# Designing a minibinder against bacteriohemerythrin

The binder covers a largely helical surface of Dechloromonas bacteriohemerythrin, where aromatic side chains and small alanines lie beside an acidic helix end and short loops. All structures and binding effects described here are computed, and none has been measured.

Target sequence: MTEQVVVPLTGIEEIDQQHTQLVKCLDDLQDYIGSSYGFAAGFTALNTLMDYTRFHFAFEEQLLGQWNYPHLDNHIAEHKAIADDVAALWDGIEAGQEIDEKMVQTIRGWILDHIKAEDLQYANFLADSALP

Starting binder, 93 residues: SIEEEKKESEKIVREIKRIYMRIAKLFKKVRKDPKLLKKSKKEFRKFLKEVRKNKKKVIKFLEKYPDSEFNDEMEIHLAFLELLEKKILEKLQ

Here is the predicted structure of the unmutated complex.
Amino acid sequence: MTEQVVVPLTGIEEIDQQHTQLVKCLDDLQDYIGSSYGFAAGFTALNTLMDYTRFHFAFEEQLLGQWNYPHLDNHIAEHKAIADDVAALWDGIEAGQEIDEKMVQTIRGWILDHIKAEDLQYANFLADSALP
Amino acid sequence: SIEEEKKESEKIVREIKRIYMRIAKLFKKVRKDPKLLKKSKKEFRKFLKEVRKNKKKVIKFLEKYPDSEFNDEMEIHLAFLELLEKKILEKLQ
């Protein structure tokens, strides 16, 4: 069991709302583990998580592009790596693997580590650059 | 009655799971050997029909029992079947 980690706030309202929604998707996925209809709920919930992750990453990349964030290319590469890893887990689900605790904690780790390492970095950049 | 609704919902869910497990085997086979996709399209079309038939069963349950305590589960399965249908259609292009 992984220790619950508080989702760090960037201070950017739309981003923080999207991060909260990502964590909610992960919690929903976890809640369906072991239920009698978990195969259907897990399949659908993981697809929803994948779709929302892609939306969120695209939103961030567009926003950072508008700000001329100097590390945008690295941020895009990190997003692609996570998306590819989640897509690989999706391939297993599509082939009949059931959602389990390890899978959910793995995805949760990828997303939260990214937020802590990369999203807070751009948030600090914007706070330092926000001058009257 | 609640017992009749439960038995009907459970029967629908068992059929959906049975169909899913068969489709999942086909998805796995094509993933391991993509050359099989063209030869598997007739089988994907057969599964598409089975998925659509089961969507209708879920919809009929929801219409027959609009206040059933099992409708949240049925809605979950309808969403699953809609997604499964989309995934099969992607293979058929």

Helices 1 and 3 of the binder face the target. Mutations are always in the binder, and each candidate is compared with the parent sequence, the best design up to that point.

## K17->V

What does valine do at this helix 1 position?

Result: The predicted effect is strongly negative. K17 lies against target F39, whereas the candidate has no reliable placement. Valine may be too short to replace lysine's hydrocarbon stem.

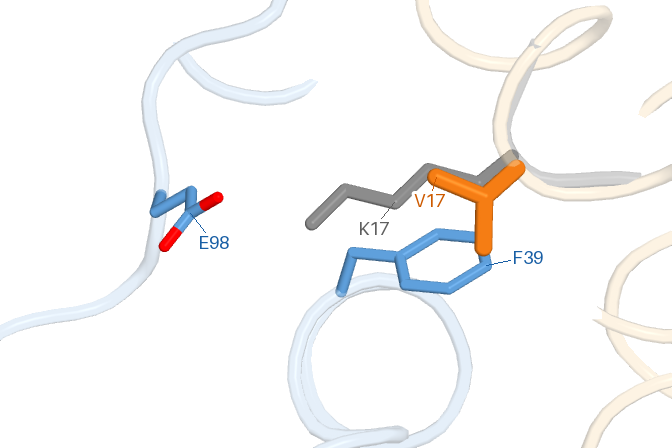
K17->V overlaid on the parent pose near F39 and E98, with the old side chain gray, the new one orange and target residues blue. The close-ups each come from a single predicted structure, whose polar contacts are dashed; the discussion ignores those that don't recur across predictions.

## I16->R, R31->I, L83->H

How do these mutations across both helices fare?

Result: Their predicted effect is strongly negative, and the binding pose becomes uncertain. In the parent, I16 touches target F39, R31 forms salt bridges with D91 and E94, and L83 meets F43 and N47. Polar groups replace hydrophobic ones while a charge disappears, so no single cause stands out.

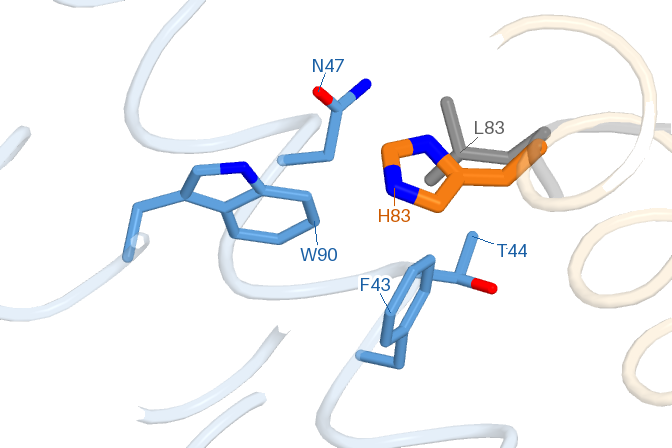
L83->H overlaid on the parent pose, with target F43, T44, N47 and W90.

## K17->I

What happens with isoleucine at position 17?

Result: Again the predicted effect is strongly negative, with no dependable pose to replace the one where K17 meets target F39. Isoleucine and valine are both uncharged and branched near the backbone, so lysine's reach, flexibility or charge may matter.

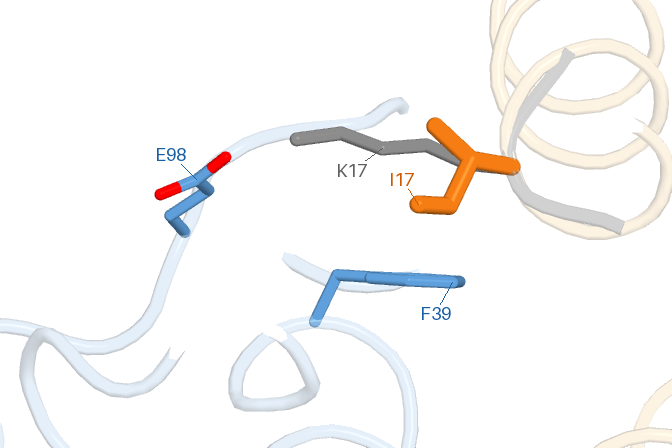
K17->I overlaid on the parent pose, with target F39 and E98.

## H77->Y

Does tyrosine suit this helix 3 position?

Result: The predicted effect is positive. Y77 keeps histidine's contacts with target Y37 and A40 and adds F39, although binder I16 loses touch with F39. The larger ring plausibly covers this aromatic patch better. The candidate becomes the parent sequence.

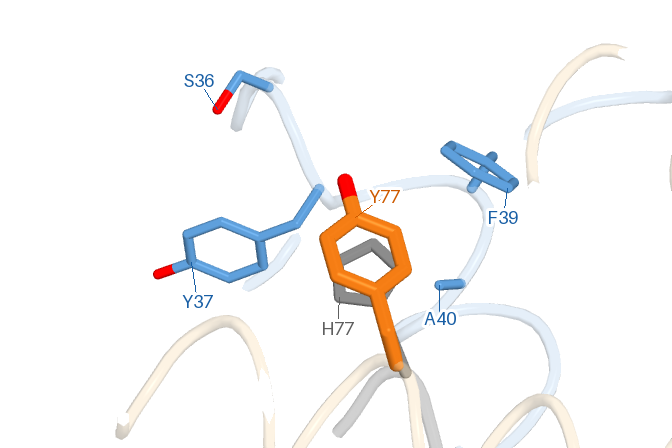
H77->Y beside target S36, Y37, F39 and A40.

## Y20->F, A24->Q

What comes of changing these neighbors on helix 1?

Result: Together they have a positive predicted effect, and both carry forward. F20 still meets target F39 and F43 but gives up tyrosine's G96 contact and hydrogen bond to the I93 backbone. Q24 takes over both and touches E94, where alanine touched A95. Binder I16 also regains F39. The pair appears to divide the nonpolar and polar work.

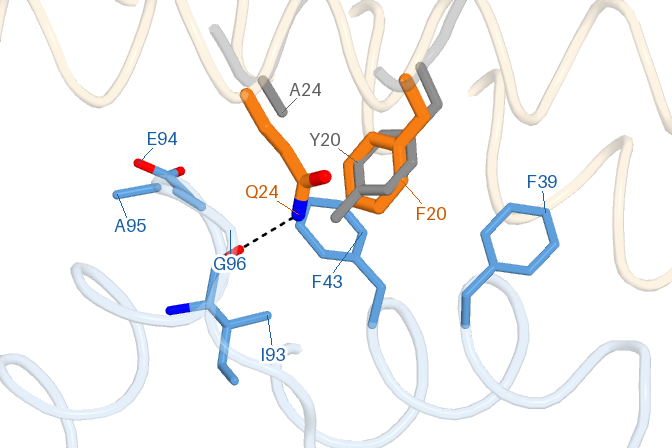
Y20->F and A24->Q with target F39, F43 and I93 through G96.

## R31->H

How does histidine compare with arginine on helix 1?

Result: The predicted effect is neutral, so R31 stays. In this parent, arginine simply rests against target D91. Histidine does too and hydrogen-bonds to E94, while binder L84 loses target F43, perhaps offsetting the gain.

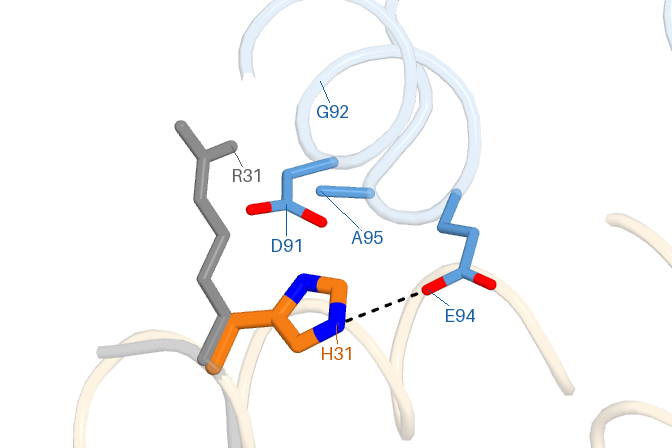
R31->H near target D91, G92, E94 and A95.

## F20->Y

What if position 20 returns to tyrosine?

Result: The reversal has a strongly negative predicted effect. Either ring contacts target F39 and F43, but tyrosine does not recover its bond to I93, and binder Q24 loses target G96. With Q24 present, the hydroxyl may be crowded and lack a partner.

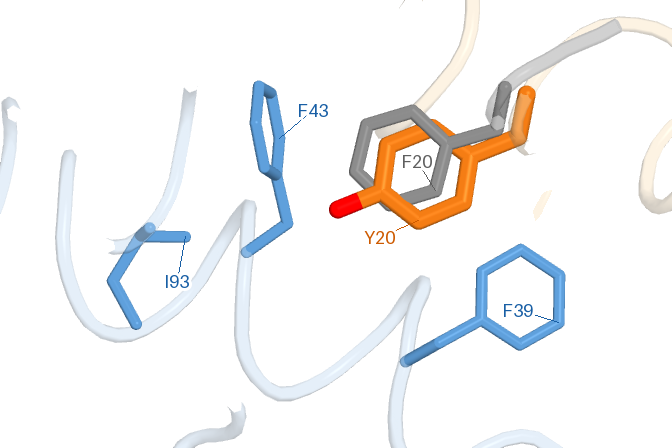
F20->Y beside target F39, F43 and I93.

## I76->L

Does side-chain branching matter here on helix 3?

Result: The predicted effect is negative. I76 touches target Y37, A40 and A41, but leucine keeps only Y37, and binder L84 loses target F43. Isoleucine seems to fit the alanines better in this parent.

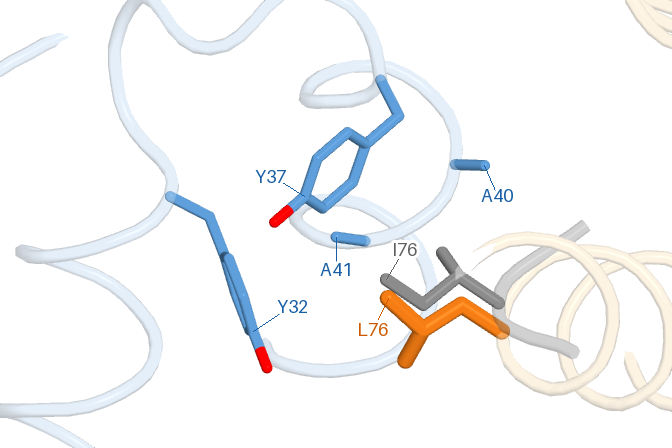
I76->L with target Y32, Y37, A40 and A41.

## R31->Q, F47->L, K87->L

What does one mutation in each helix do?

Result: The combined predicted effect is positive, and all three enter the parent sequence. Q31 keeps the target D91 contact and adds hydrogen bonds to that residue's backbone and to E94. L87 trades lysine's hydrogen bond with target N47 for contact with F43 and retains W90, aromatic partners that suit leucine. Binder position 47 has no lasting target contact before or after. The credit cannot be divided.

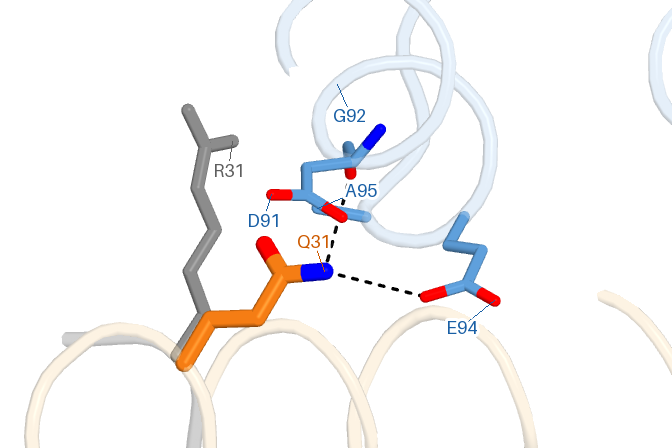
R31->Q near target D91, G92, E94 and A95.

## Y77->M, A79->K, L83->F

How does helix 3 respond to these mutations?

Result: The predicted effect is strongly negative. M77 retains target Y37, F39 and A40, and position 79 only grazes T44 either way. F83 keeps F43 and N47 but swaps T44 for W90. Binder L87 loses W90, while V13 gains F39. The bulkier F83 may displace L87, but the contacts identify no clear cause.

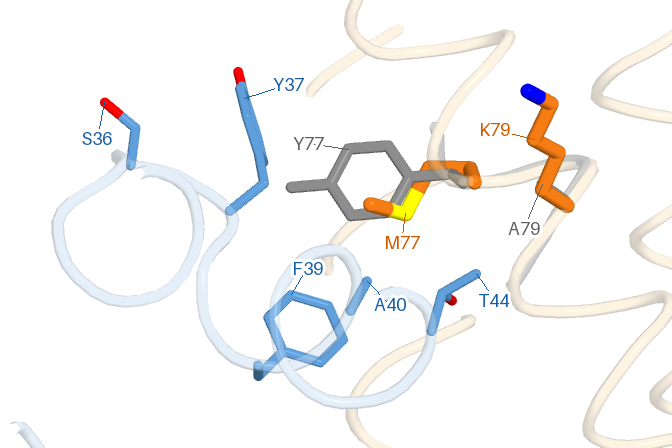
Y77->M and A79->K with target S36, Y37, F39, A40 and T44.

## E50->L

What does removing a charge from helix 2 do?

Result: The predicted effect is neutral, probably because neither side chain makes lasting contact with the target. The parent keeps E50.

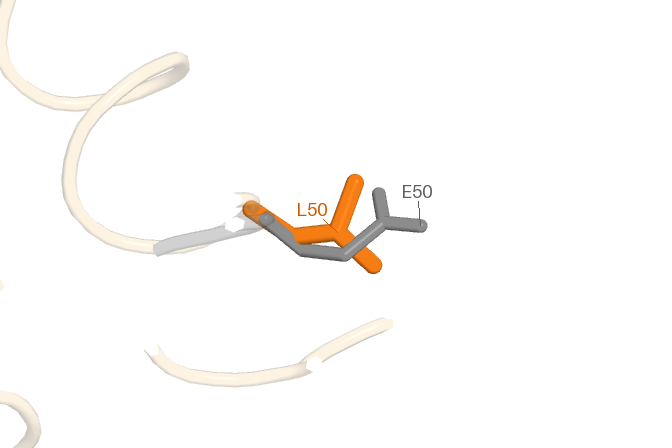
E50->L, with no target residue close enough to draw.

## Y77->W

How does a larger ring fare at position 77?

Result: Tryptophan's predicted effect is strongly negative. It keeps target A40 but loses Y37 and F39. Binder I16 and K17 also leave F39, and Q24 leaves G96, despite a new salt bridge from binder K86 to target D51. The bulky ring probably shifts helix 1 off its site.

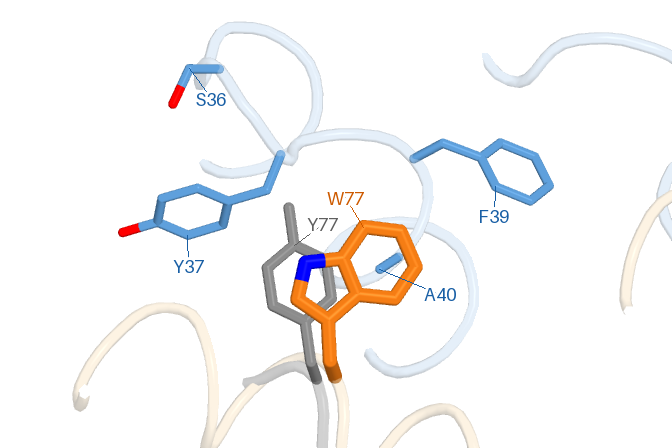
Y77->W beside target S36, Y37, F39 and A40.

## Q24->M, F27->L

What do methionine and leucine do on helix 1?

Result: The pair has a strongly negative predicted effect. Both positions still touch target E94, but M24 loses G96 and the I93 backbone bond, and binder L84 loses target F43. Methionine cannot donate that hydrogen bond, a likely cost, though the smaller L27 may contribute.

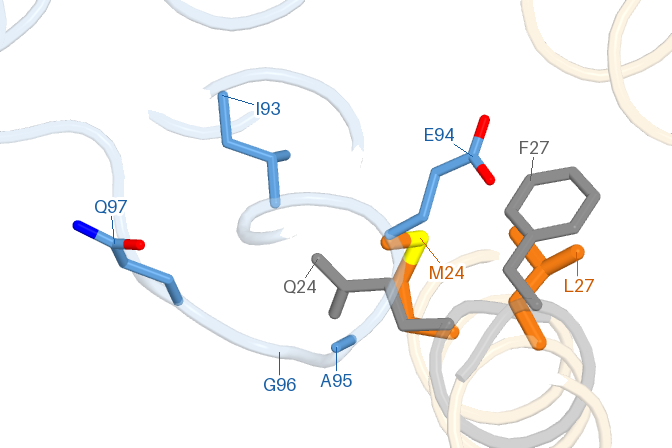
Q24->M and F27->L with target I93 through Q97.

## I76->L

How does this mutation behave in the present parent?

Result: This time the predicted effect is neutral, and I76 stays. Leucine keeps target Y37 and A41 and adds Y32, while binder L87 loses target W90. Isoleucine already lacks its A40 contact here, so there may be less to lose.

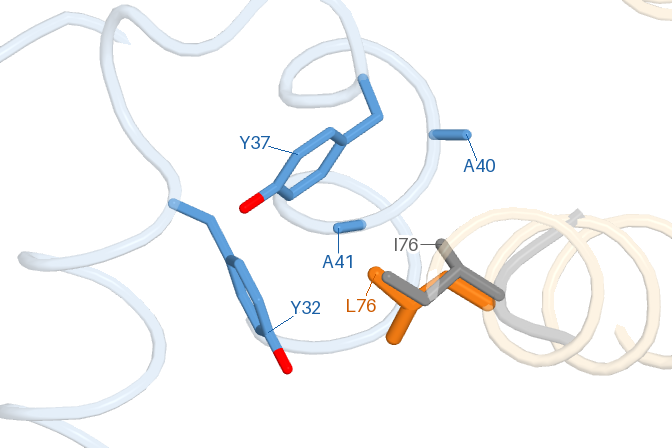
I76->L among target Y32, Y37, A40 and A41.

## K17->N, Y77->R, F80->Y

What follows from these polar substitutions?

Result: The predicted effect is strongly negative, with no trustworthy pose. All three parent residues touch target F39, and F80 also meets A40 and F43. Burying new polar groups there is probably costly, though their separate effects are unknown.

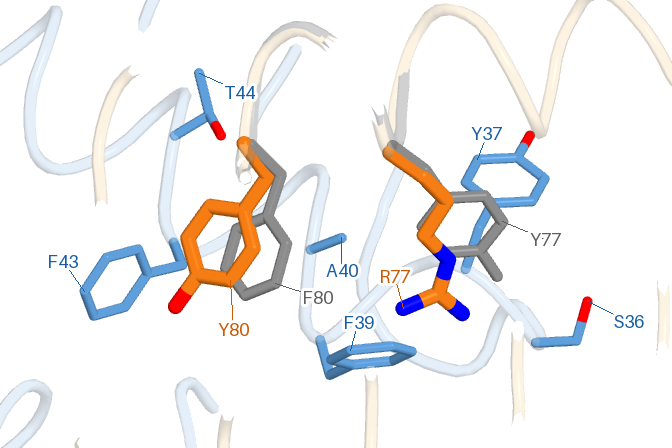
F80->Y and Y77->R overlaid on the parent pose, with target S36, Y37, F39, A40, F43 and T44.

## Q31->V, L83->H

How do valine and histidine fare together?

Result: Their predicted effect is strongly negative, and the placement is unresolved. Valine cannot make Q31's hydrogen bonds to target D91 and E94, and histidine puts a polar ring where L83 meets F43, T44 and N47. Both L83->H candidates also have a branched residue at 31, so either change could be responsible.

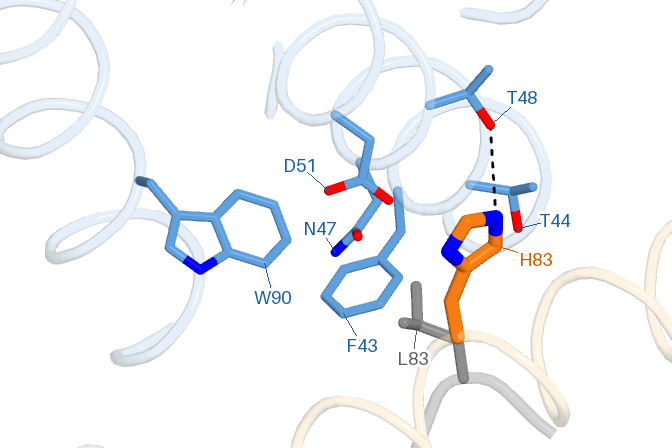
L83->H with target F43, T44, N47, T48, D51 and W90.

## F20->I, Q24->M, E73->N

What happens when these positions change at once?

Result: The predicted effect is strongly negative, and no convincing pose emerges. The mutations remove the ring against target F39 and F43, the hydrogen-bond donor to I93 and the acidic side chain beside Y37. Any of these could matter.

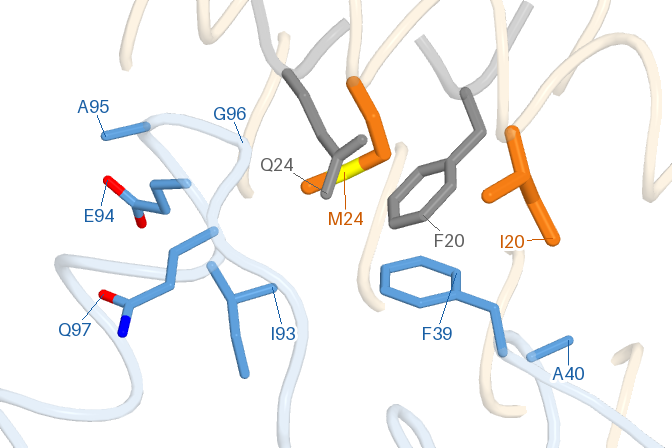
Q24->M and F20->I with target F39, A40 and I93 through Q97.

## Q31->M

Does methionine suit position 31?

Result: The predicted effect is neutral, and Q31 stays. Methionine touches target D91 and E94 without glutamine's hydrogen bonds, while binder E73 gains a bond to target S36. Those glutamine bonds therefore appear dispensable.

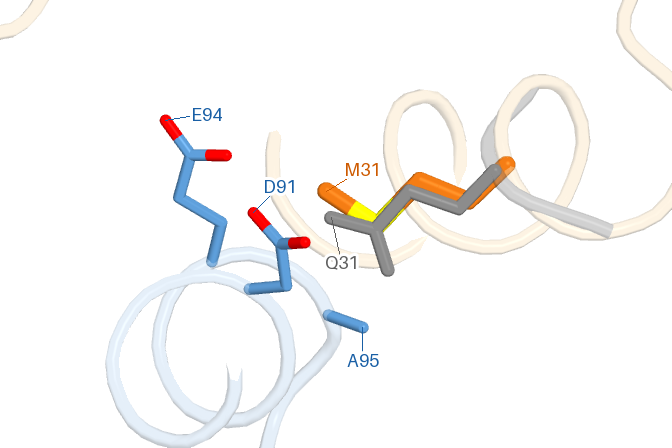
Q31->M beside target D91, E94 and A95.

## The final design

The best design carries Y20->F, A24->Q, R31->Q, F47->L, H77->Y and K87->L. Its predicted binding is far better than the starting binder's, and its interface is modelled with confidence.

Final sequence: SIEEEKKESEKIVREIKRIFMRIQKLFKKVQKDPKLLKKSKKEFRKLLKEVRKNKKKVIKFLEKYPDSEFNDEMEIYLAFLELLEKLILEKLQ

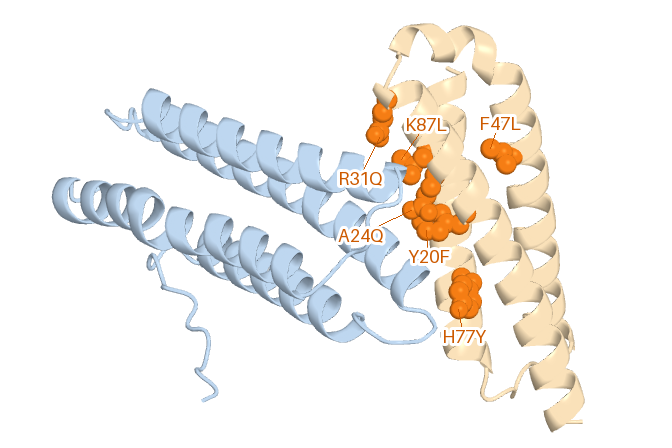
The final complex, with the target pale blue, the binder pale orange and side chains that differ from the start as orange spheres.

## What this target wants

The predictions favor close, largely hydrophobic coverage of target F39 and F43. Binder I16, K17, F20, Y77 and F80 surround F39, while F20, F80, L83, L84 and L87 cover F43, with L87 also reaching W90. Tyrosine is the best fit tried at 77, and isoleucine is the safer choice at 76, against target Y37 and A41.

At the acidic edge, they favor phenylalanine at 20 paired with glutamine at 24, which bonds to the target I93 backbone. Position 31 is more tolerant, accepting arginine, histidine, glutamine or methionine in the backgrounds tried.

The predictions argue against valine or isoleucine at 17, tryptophan at 77, and tyrosine at 20 alongside Q24. Methionine at 24, histidine at 83 and added polarity around target F39 also look risky, although that evidence comes only from combined mutations.